# Nanobody substitutions against a PASTA domain-containing protein

## Starting design

The target was a PASTA domain-containing protein from Streptomycetaceae, possibly a single domain of it. PASTA domains are best known from bacterial proteins that work at the cell wall. Nothing was measured in a laboratory: the structures are models, and each effect was judged by how a structure prediction model rated the interface.

Target sequence: MADFVGGNVKGALMQLDPKVDVRVTDSSGQDREIGDESDWKICTQEPLPGYPPNGQVIRFGAVLIGENC

The binder was a nanobody, numbered sequentially along the chain shown rather than by an antibody scheme.

Starting design: QVQLQESGGGLVQAGGSLRLSCATSTHLEDLYGVAWFRQAPGKEREFVAVLRLSIGSTDYANSVKNRFTISRDNAKNTVYLQMNSLKPEDTAVYYCAAGDEPGWGTGEEDFDNWGQGTQVTVSS

In silico complex, binder last:
């Protein structure tokens, strides 16, 4: 699993297989819709970097680029 | 198999607006994405917009960005395409498509279920 933390969600998706199951959550707790993936900065990822993603849903926790994780 | 039914197409003058509807035979929550494609005469079918239900995001072709908006009504199992500031170049048959398998792509091959299409004609 590559390390996507600190990048935007759009960039991460472009590096992943388009058939992979990806879920994104607003880490701020405001439950905002993601909308444009390029506006969102990745704060957390599962699986963690170095762990195999096989058979797992890839989960990103994200905030807007101008916000703190 | 998910069944899709488009509606709302018609004839409109340039600068006008239309809203297309795509009714699905299943709950939207059971789908990974719903997209709109369009095909003008003599051209290949092209991506217009997608609502990625598993991610919670939307994406648009550059030619329609800021003019078209994709949205949903979960209670009605319906996805909408609001088309504003229409141009003659938007004239096409519009198809809705749904993915019931994991994925985030925007190619025709990423969607297994297709409607029959609805005609949109924009006159000058």
């Amino acid at each position: 699993m590559a390390d996507f933390v600190g990048g935007n969600v759009k960039g991460a998706l472009m590096q992943l297989d388009p058939k992979v199951d990806v879920r994104v959550t607003d880490s701020s707790g405001q439950d905002r819709e993601i909308g444009d993936e390029s506006d969102w900065k990745i704060c957390t990822q599962e699986p963690l970097p170095g762990y195999p993603p096989n058979g797992q849903v890839i989960r990103f926790g994200a905030v807007l680029i101008g916000e703190n994780c | 198999q998910v069944q899709l039914q488009e509606s709302g197409g018609g004839l409109v003058q340039a600068g006008g607006s239309l809203r297309l509807s795509c009714a699905t035979s299943t709950h939207l929550e059971d789908l990974y994405g719903v997209a709109w494609f369009r095909q003008a005469p003599g051209k290949e079918r092209e991506f217009v917009a997608v609502l990625r239900l598993s991610i919670g995001s939307t994406d648009y072709a550059n030619s329609v960005k800021n003019r078209f908006t994709i949205s949903r009504d979960n209670a009605k199992n319906t996805v909408y395409l609001q088309m504003n500031s229409l141009k003659p170049e938007d004239t096409a048959v519009y198809y809705c498509a749904a993915g019931d398998e994991p994925g985030w792509g925007t190619g025709e091959e990423d969607f297994d279920n297709w409607g029959q299409g609805t005609q949109v004609t924009v006159s000058s």

In the model, CDR2 and CDR3 made most of the interface. In CDR2, Ile55 sat against the target's Leu13, Val22 and Val24, while Gly56 and Thr58 made backbone hydrogen bonds with the target's loop at Ile34 and Gly35. Salt bridges joined the binder's Arg52 to the target's Glu37, Asp59 to Lys10, and Asp110 to Lys19. In CDR3, Trp104 covered a largely nonpolar patch that included Leu13, Leu16 and Pro18. This design was the first incumbent.

## 1. Lysine in place of Gly56

The candidate carried one substitution in CDR2, and it is expected to be a much weaker binder than the incumbent, which was kept. Gly56 had paired backbone to backbone with the target's Ile34 and Gly35. With lysine, the model no longer placed the binder confidently, so no new contacts could be read. A likely reason is that a long side chain did not fit where glycine had none.

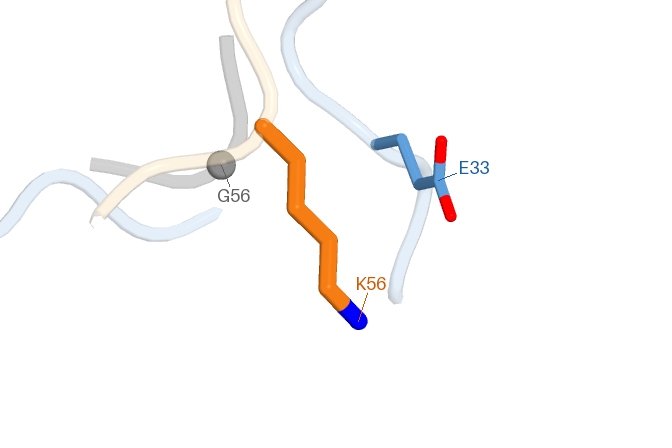
Lysine (orange) in place of the binder's Gly56 (gray), with the target's Glu33 in blue. The close-ups each come from a single predicted structure, whose polar contacts are dashed; the text goes by what most predictions agree on, which may be fewer bonds.

## 2. Aspartate in place of Tyr32

This CDR1 substitution was strongly disfavored by the calculation, and the incumbent stayed. Tyr32 had only grazed the target's Asp21 and Arg23, yet the variant had no reliable placement. Aspartate lacks the tyrosine's large aromatic ring, and that loss may have mattered more than the light contact suggested.

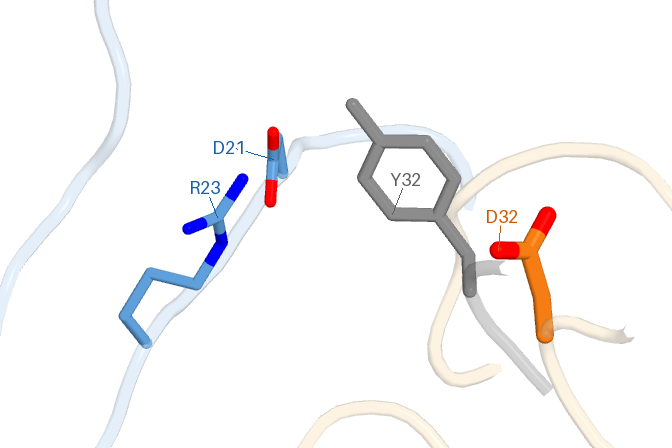
Aspartate in place of the binder's Tyr32, near the target's Asp21 and Arg23.

## 3. Isoleucine in place of Tyr32, asparagine in place of Pro102, glycine in place of Asp110

Computed binding went down sharply for this triple candidate, so the incumbent was not replaced. Before the change, Tyr32 lightly touched Asp21 and Arg23 of the target, Pro102 lay against Asp21, and Asp110 formed a salt bridge with Lys19. The modelled interface was then too uncertain to read. Glycine cannot supply the charge that had paired with Lys19, which may have contributed, but the substitutions were not separated.

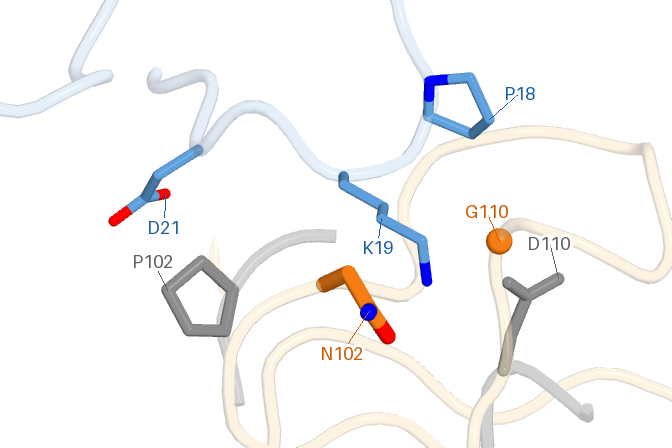
Asparagine in place of Pro102 and glycine in place of Asp110, near the target's Pro18, Lys19 and Asp21.

## 4. Asparagine in place of Gly103

The result was a predicted loss, plain rather than large, and the incumbent held. Gly103, in CDR3, had brushed against the target's Pro18, Lys19 and Val20. The model gave no dependable position for the asparagine. Adding a side chain beside this loop may have disturbed a close fit.

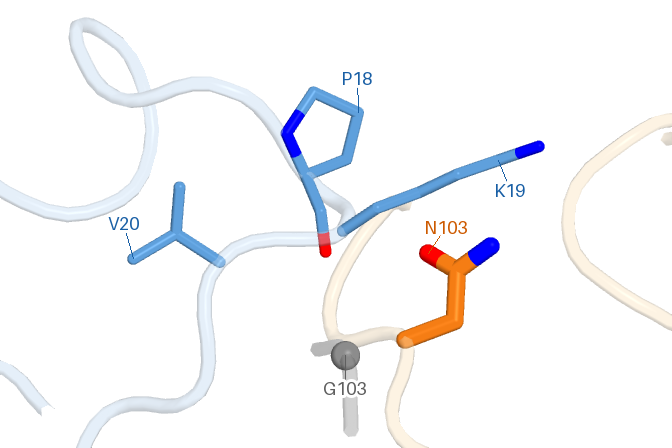
Asparagine in place of the binder's Gly103, near the target's Pro18, Lys19 and Val20.

## 5. Lysine in place of Tyr32, asparagine in place of Ser57, glutamate in place of Asp110

Together these substitutions are expected to make a far weaker binder, and the incumbent was retained. Ser57 had rested against the target's Ile34 and Glu37 and hydrogen-bonded to Glu37; Tyr32 and Asp110 had the roles already described. Glutamate kept the negative charge at position 110, so loss of charge there cannot be the explanation. With no trustworthy arrangement to inspect, the contacts do not show which change did the harm.

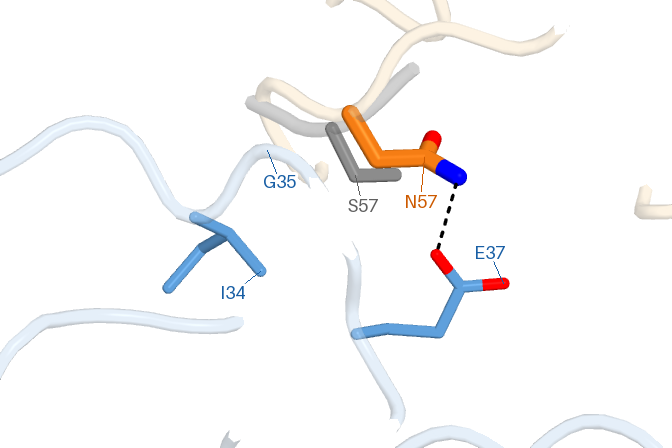
Asparagine in place of the binder's Ser57, near the target's Ile34, Gly35 and Glu37.

## 6. Alanine in place of Pro102

Predicted affinity decreased by a large margin with this single CDR3 substitution, leaving the incumbent in place. Pro102 had lain against the target's Asp21, and the variant's interface could not be modelled with confidence. Alanine lacks proline's rigid ring, so the loop may have held its shape less well.

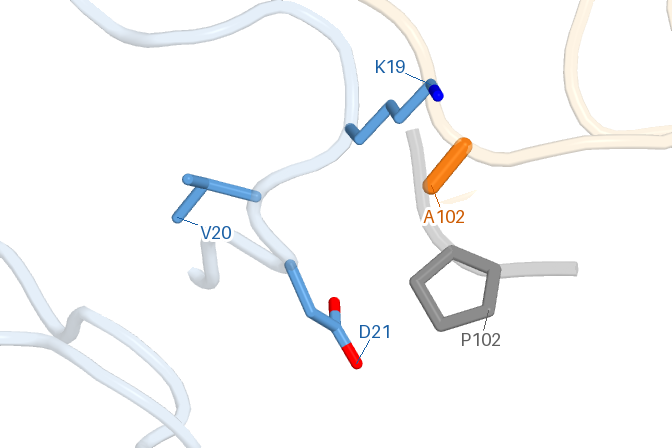
Alanine in place of the binder's Pro102, near the target's Lys19, Val20 and Asp21.

## 7. Glutamate in place of Tyr32, valine in place of Thr106, glutamate in place of Gly107

The calculation strongly disfavored this combination, and the incumbent was carried forward. Thr106 and Gly107, both in CDR3, had no lasting contact with the target, whereas Tyr32 lightly met Asp21 and Arg23. The prediction for the variant was too unsure to give new contacts. Losing the aromatic ring at position 32 is a plausible contributor, though the trial did not isolate it.

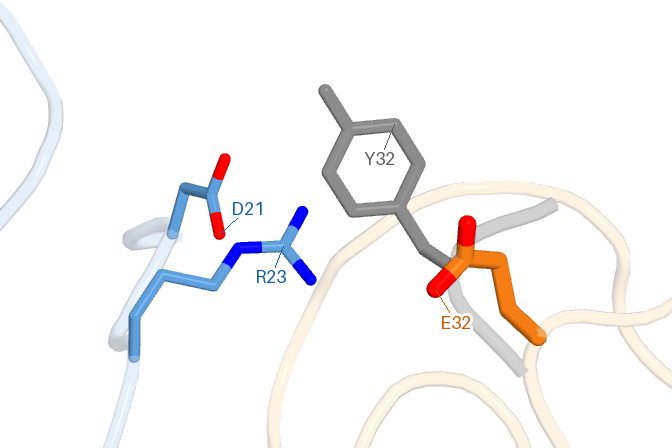
Glutamate in place of the binder's Tyr32, near the target's Asp21 and Arg23.

## 8. Isoleucine in place of Ser54, alanine in place of Gly56, phenylalanine in place of Trp104

A large predicted loss followed, so the incumbent remained. Ser54 had sat against the target's Arg23, and Gly56 had made its backbone bonds with Ile34 and Gly35. Trp104 had rested on Leu13, Leu16, Asp17, Pro18 and Val20, with a side-chain hydrogen bond to the backbone of Asp17. Phenylalanine is aromatic but cannot make that hydrogen bond, which may be part of the cost. No confident interface emerged, and the shares of the three changes are unknown.

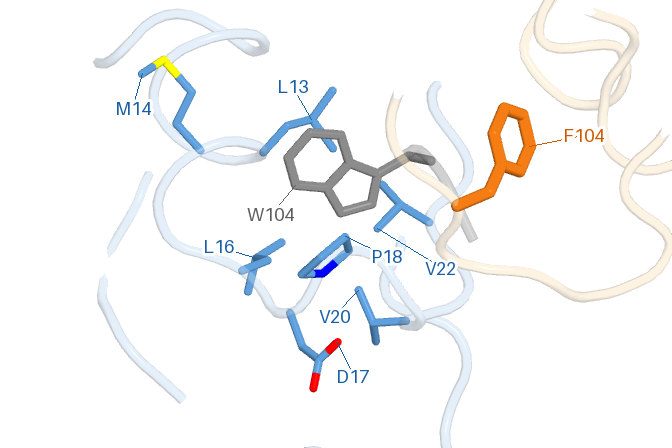
Phenylalanine in place of the binder's Trp104, laid onto the earlier design's pose, near the target's Leu13, Met14, Leu16, Asp17, Pro18, Val20 and Val22.

## 9. Isoleucine in place of Leu28

Here computed binding went up by a large margin, and the candidate became the new incumbent. Residue 28, in CDR1, had no steady contact with the target either before or after the change. Leucine and isoleucine are also alike in size and polarity. The contacts therefore do not explain the gain.

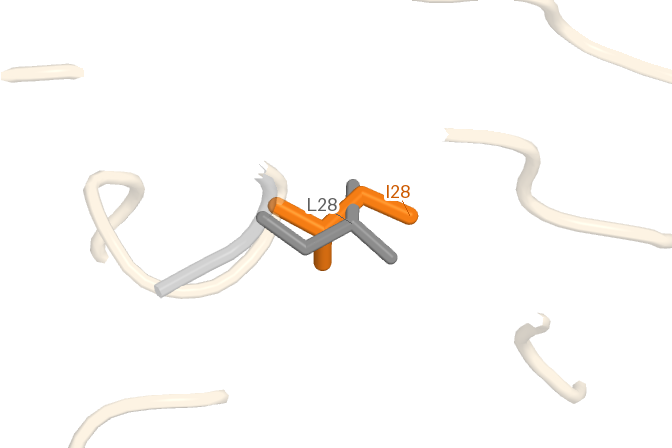
Isoleucine in place of the binder's Leu28, with no target residue close enough to be drawn.

## 10. Glycine in place of Ser54, arginine in place of Gly103, leucine in place of Trp104

Measured against the incumbent with Ile28, this candidate is expected to be a far weaker binder, and it was not adopted. This time the new contacts could be read. Gly54 gained a backbone hydrogen bond with the target's Val24, and Arg103 hydrogen-bonded to the backbone of Leu13 and Val20 while resting on Leu13 and Pro18. Leu104, however, kept no steady contact with the target. Elsewhere, Arg52 lost its salt bridge with Glu37, and Ile55 left Val22 and Val24 and met Glu37 instead. The new bonds apparently did not make up for these losses; leucine has neither tryptophan's aromatic surface nor its hydrogen-bonding group.

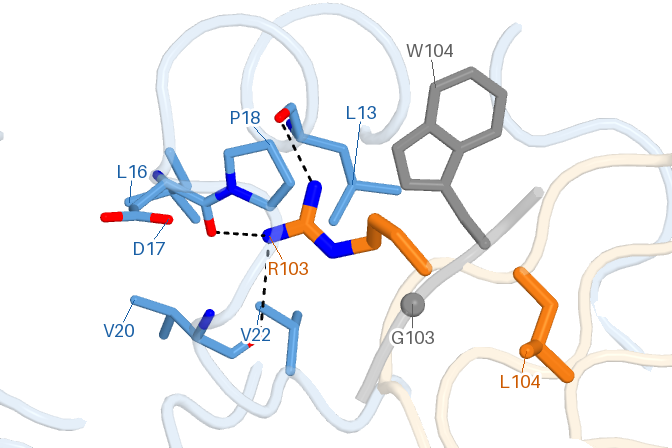
Arginine in place of Gly103 and leucine in place of Trp104, with the old binder laid onto the new pose, near the target's Leu13, Leu16, Asp17, Pro18, Val20 and Val22.

## 11. Phenylalanine in place of Ile55, tyrosine in place of Thr58, tyrosine in place of Pro102

This trio brought a large predicted loss, and the incumbent with Ile28 stayed. Ile55 had filled a nonpolar site formed by the target's Leu13, Val22 and Val24; Thr58 had bonded through its backbone to Gly35; Pro102 had lain against Asp21. All three replacements were bulkier, which may have upset the fit. The binder's placement was uncertain, and no single change can be blamed.

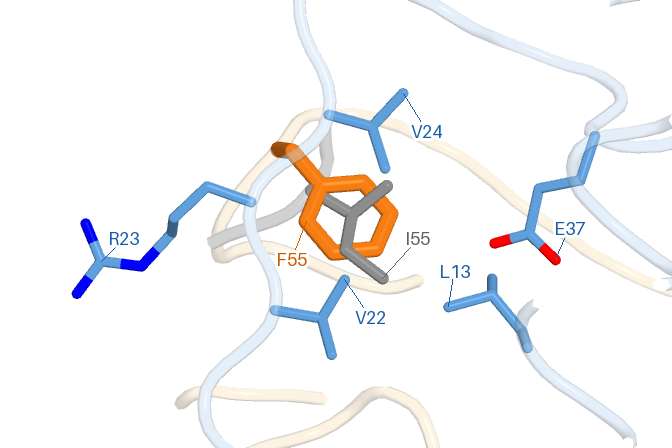
Phenylalanine in place of the binder's Ile55, near the target's Leu13, Val22, Arg23, Val24 and Glu37.

## 12. Glutamate in place of Arg52

Reversing the charge at this CDR2 position was heavily disfavored by the calculation, and the incumbent was unchanged. Arg52 had formed a salt bridge with the target's Glu37. Glutamate would probably turn that attraction into repulsion, in keeping with the model's failure to settle on an interface.

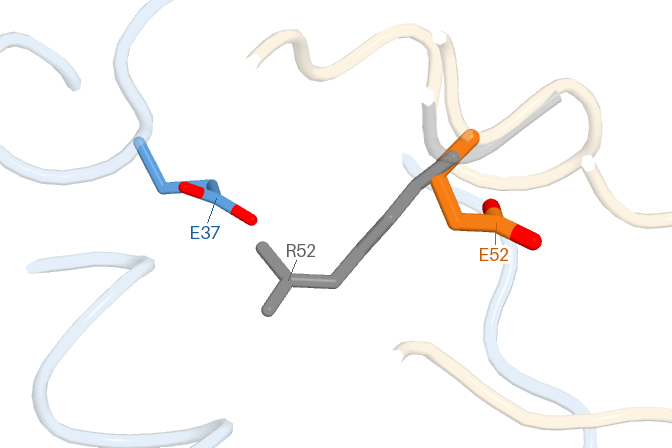
Glutamate in place of the binder's Arg52, near the target's Glu37.

## 13. Leucine in place of Ser54

Predicted affinity decreased greatly, and the incumbent kept its place. Ser54 had made only slight contact with the target's Asp21, Val22, Arg23 and Val24. The variant could not be placed reliably. A larger, nonpolar side chain may be poorly suited to a spot bordered by the charged Asp21 and Arg23.

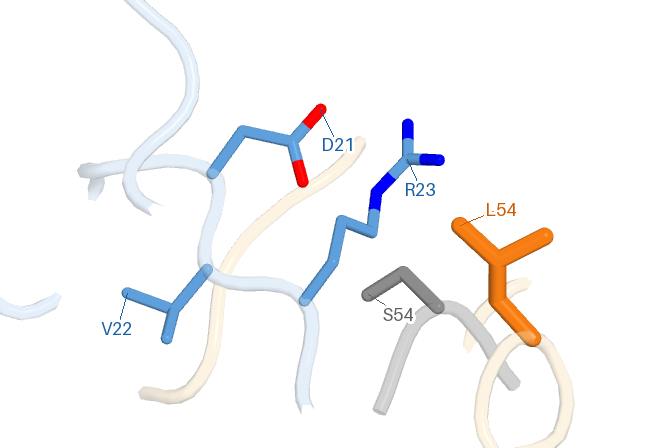
Leucine in place of the binder's Ser54, near the target's Asp21, Val22 and Arg23.

## 14. Threonine in place of Arg52, serine in place of Asp59, proline in place of Asp110

The combination is expected to bind far more weakly than the incumbent, which was retained. Each original residue had formed a salt bridge with the target: Arg52 with Glu37, Asp59 with Lys10, and Asp110 with Lys19. None of the replacements carries a charge, so losing these attractions is a reasonable explanation. The model offered no firm interface, and the separate costs remain unknown.

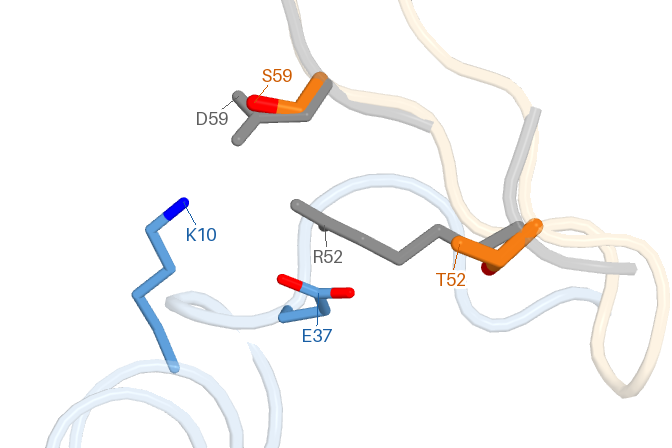
Serine in place of Asp59 and threonine in place of Arg52, laid onto the earlier design's pose, near the target's Lys10 and Glu37.

## 15. Tryptophan in place of Asp110

Computed binding went down strongly for this lone CDR3 substitution, and the incumbent stood. Asp110 had paired with the target's Lys19 in a salt bridge. Tryptophan is uncharged and cannot replace that pairing, which probably contributed. Its own contacts could not be determined with confidence.

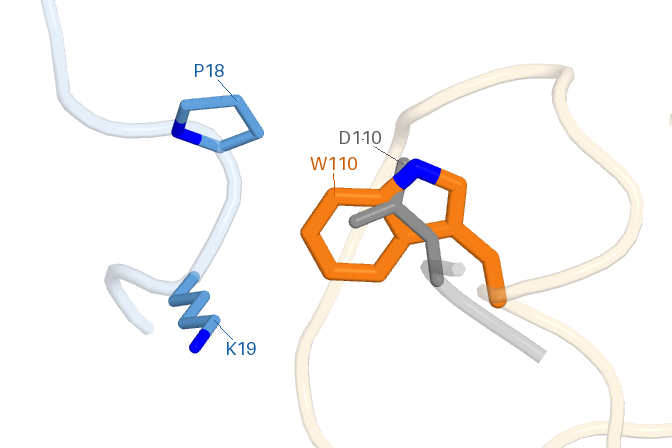
Tryptophan in place of the binder's Asp110, near the target's Pro18 and Lys19.

## 16. Leucine in place of Ile28, glutamate in place of Asp100, glutamate in place of Gly107

The calculation favored this candidate by a plain margin, and it became the incumbent. The first substitution restored the starting residue at position 28. None of the three positions had steady contact with the target before or after, so the contacts do not account for the gain, and it cannot be assigned to any one change.

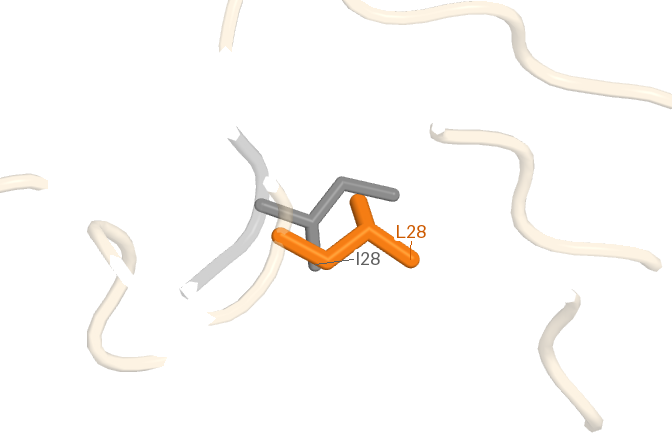
Leucine in place of the binder's Ile28, with no target residue close enough to be drawn.

## Final design

The last candidate was the best overall, with a large predicted gain over the starting design.

Final design: QVQLQESGGGLVQAGGSLRLSCATSTHLEDLYGVAWFRQAPGKEREFVAVLRLSIGSTDYANSVKNRFTISRDNAKNTVYLQMNSLKPEDTAVYYCAAGEEPGWGTEEEDFDNWGQGTQVTVSS

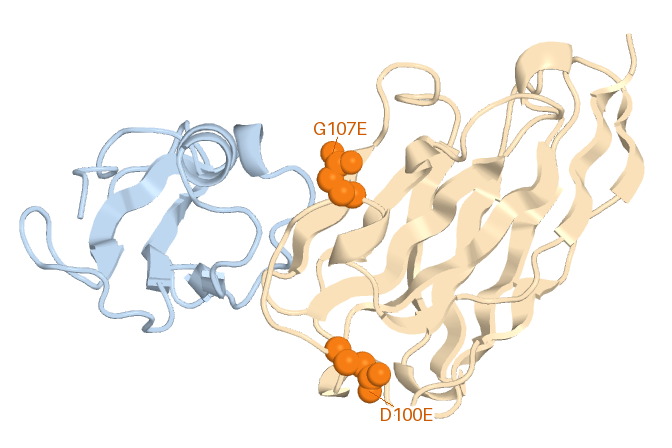
The whole final complex, with the target in pale blue, the binder in pale orange, and the side chains that differ from the start as orange spheres.

With Leu28 restored, it differed from the start only by Glu100 and Glu107, so the pair shares the credit. The interface was modelled with moderate confidence. It kept the main CDR2 and CDR3 contacts, and also showed Tyr32 hydrogen-bonded to the target's Asp21 and the framework residue Arg72 in a salt bridge with Glu33.

## What this target wants from a binder

The predictions favor matching charges: a positive residue at binder position 52 for the target's Glu37, and aspartate at 110 for Lys19. Aspartate at 59 suits Lys10, though it was tested only in combination. They also favor tyrosine at 32 and proline at 102, since every replacement tried there came with a large predicted loss, including one made alone at each position.

Glycine at 56 is best left without a side chain, and the small serine at 54 should not become leucine. Glycine at 103 is also preferred, though arginine there was never tested alone. Tryptophan at 104 and isoleucine at 55 appear to suit the nonpolar surface around Leu13, but their replacements were always bundled with others. The same doubt applies to Ser57 and Thr58.

Finally, positions away from the interface deserve attention. Changes at 28, and at 100 and 107 together, accompanied the predicted gains without touching the target, for reasons the contacts do not reveal.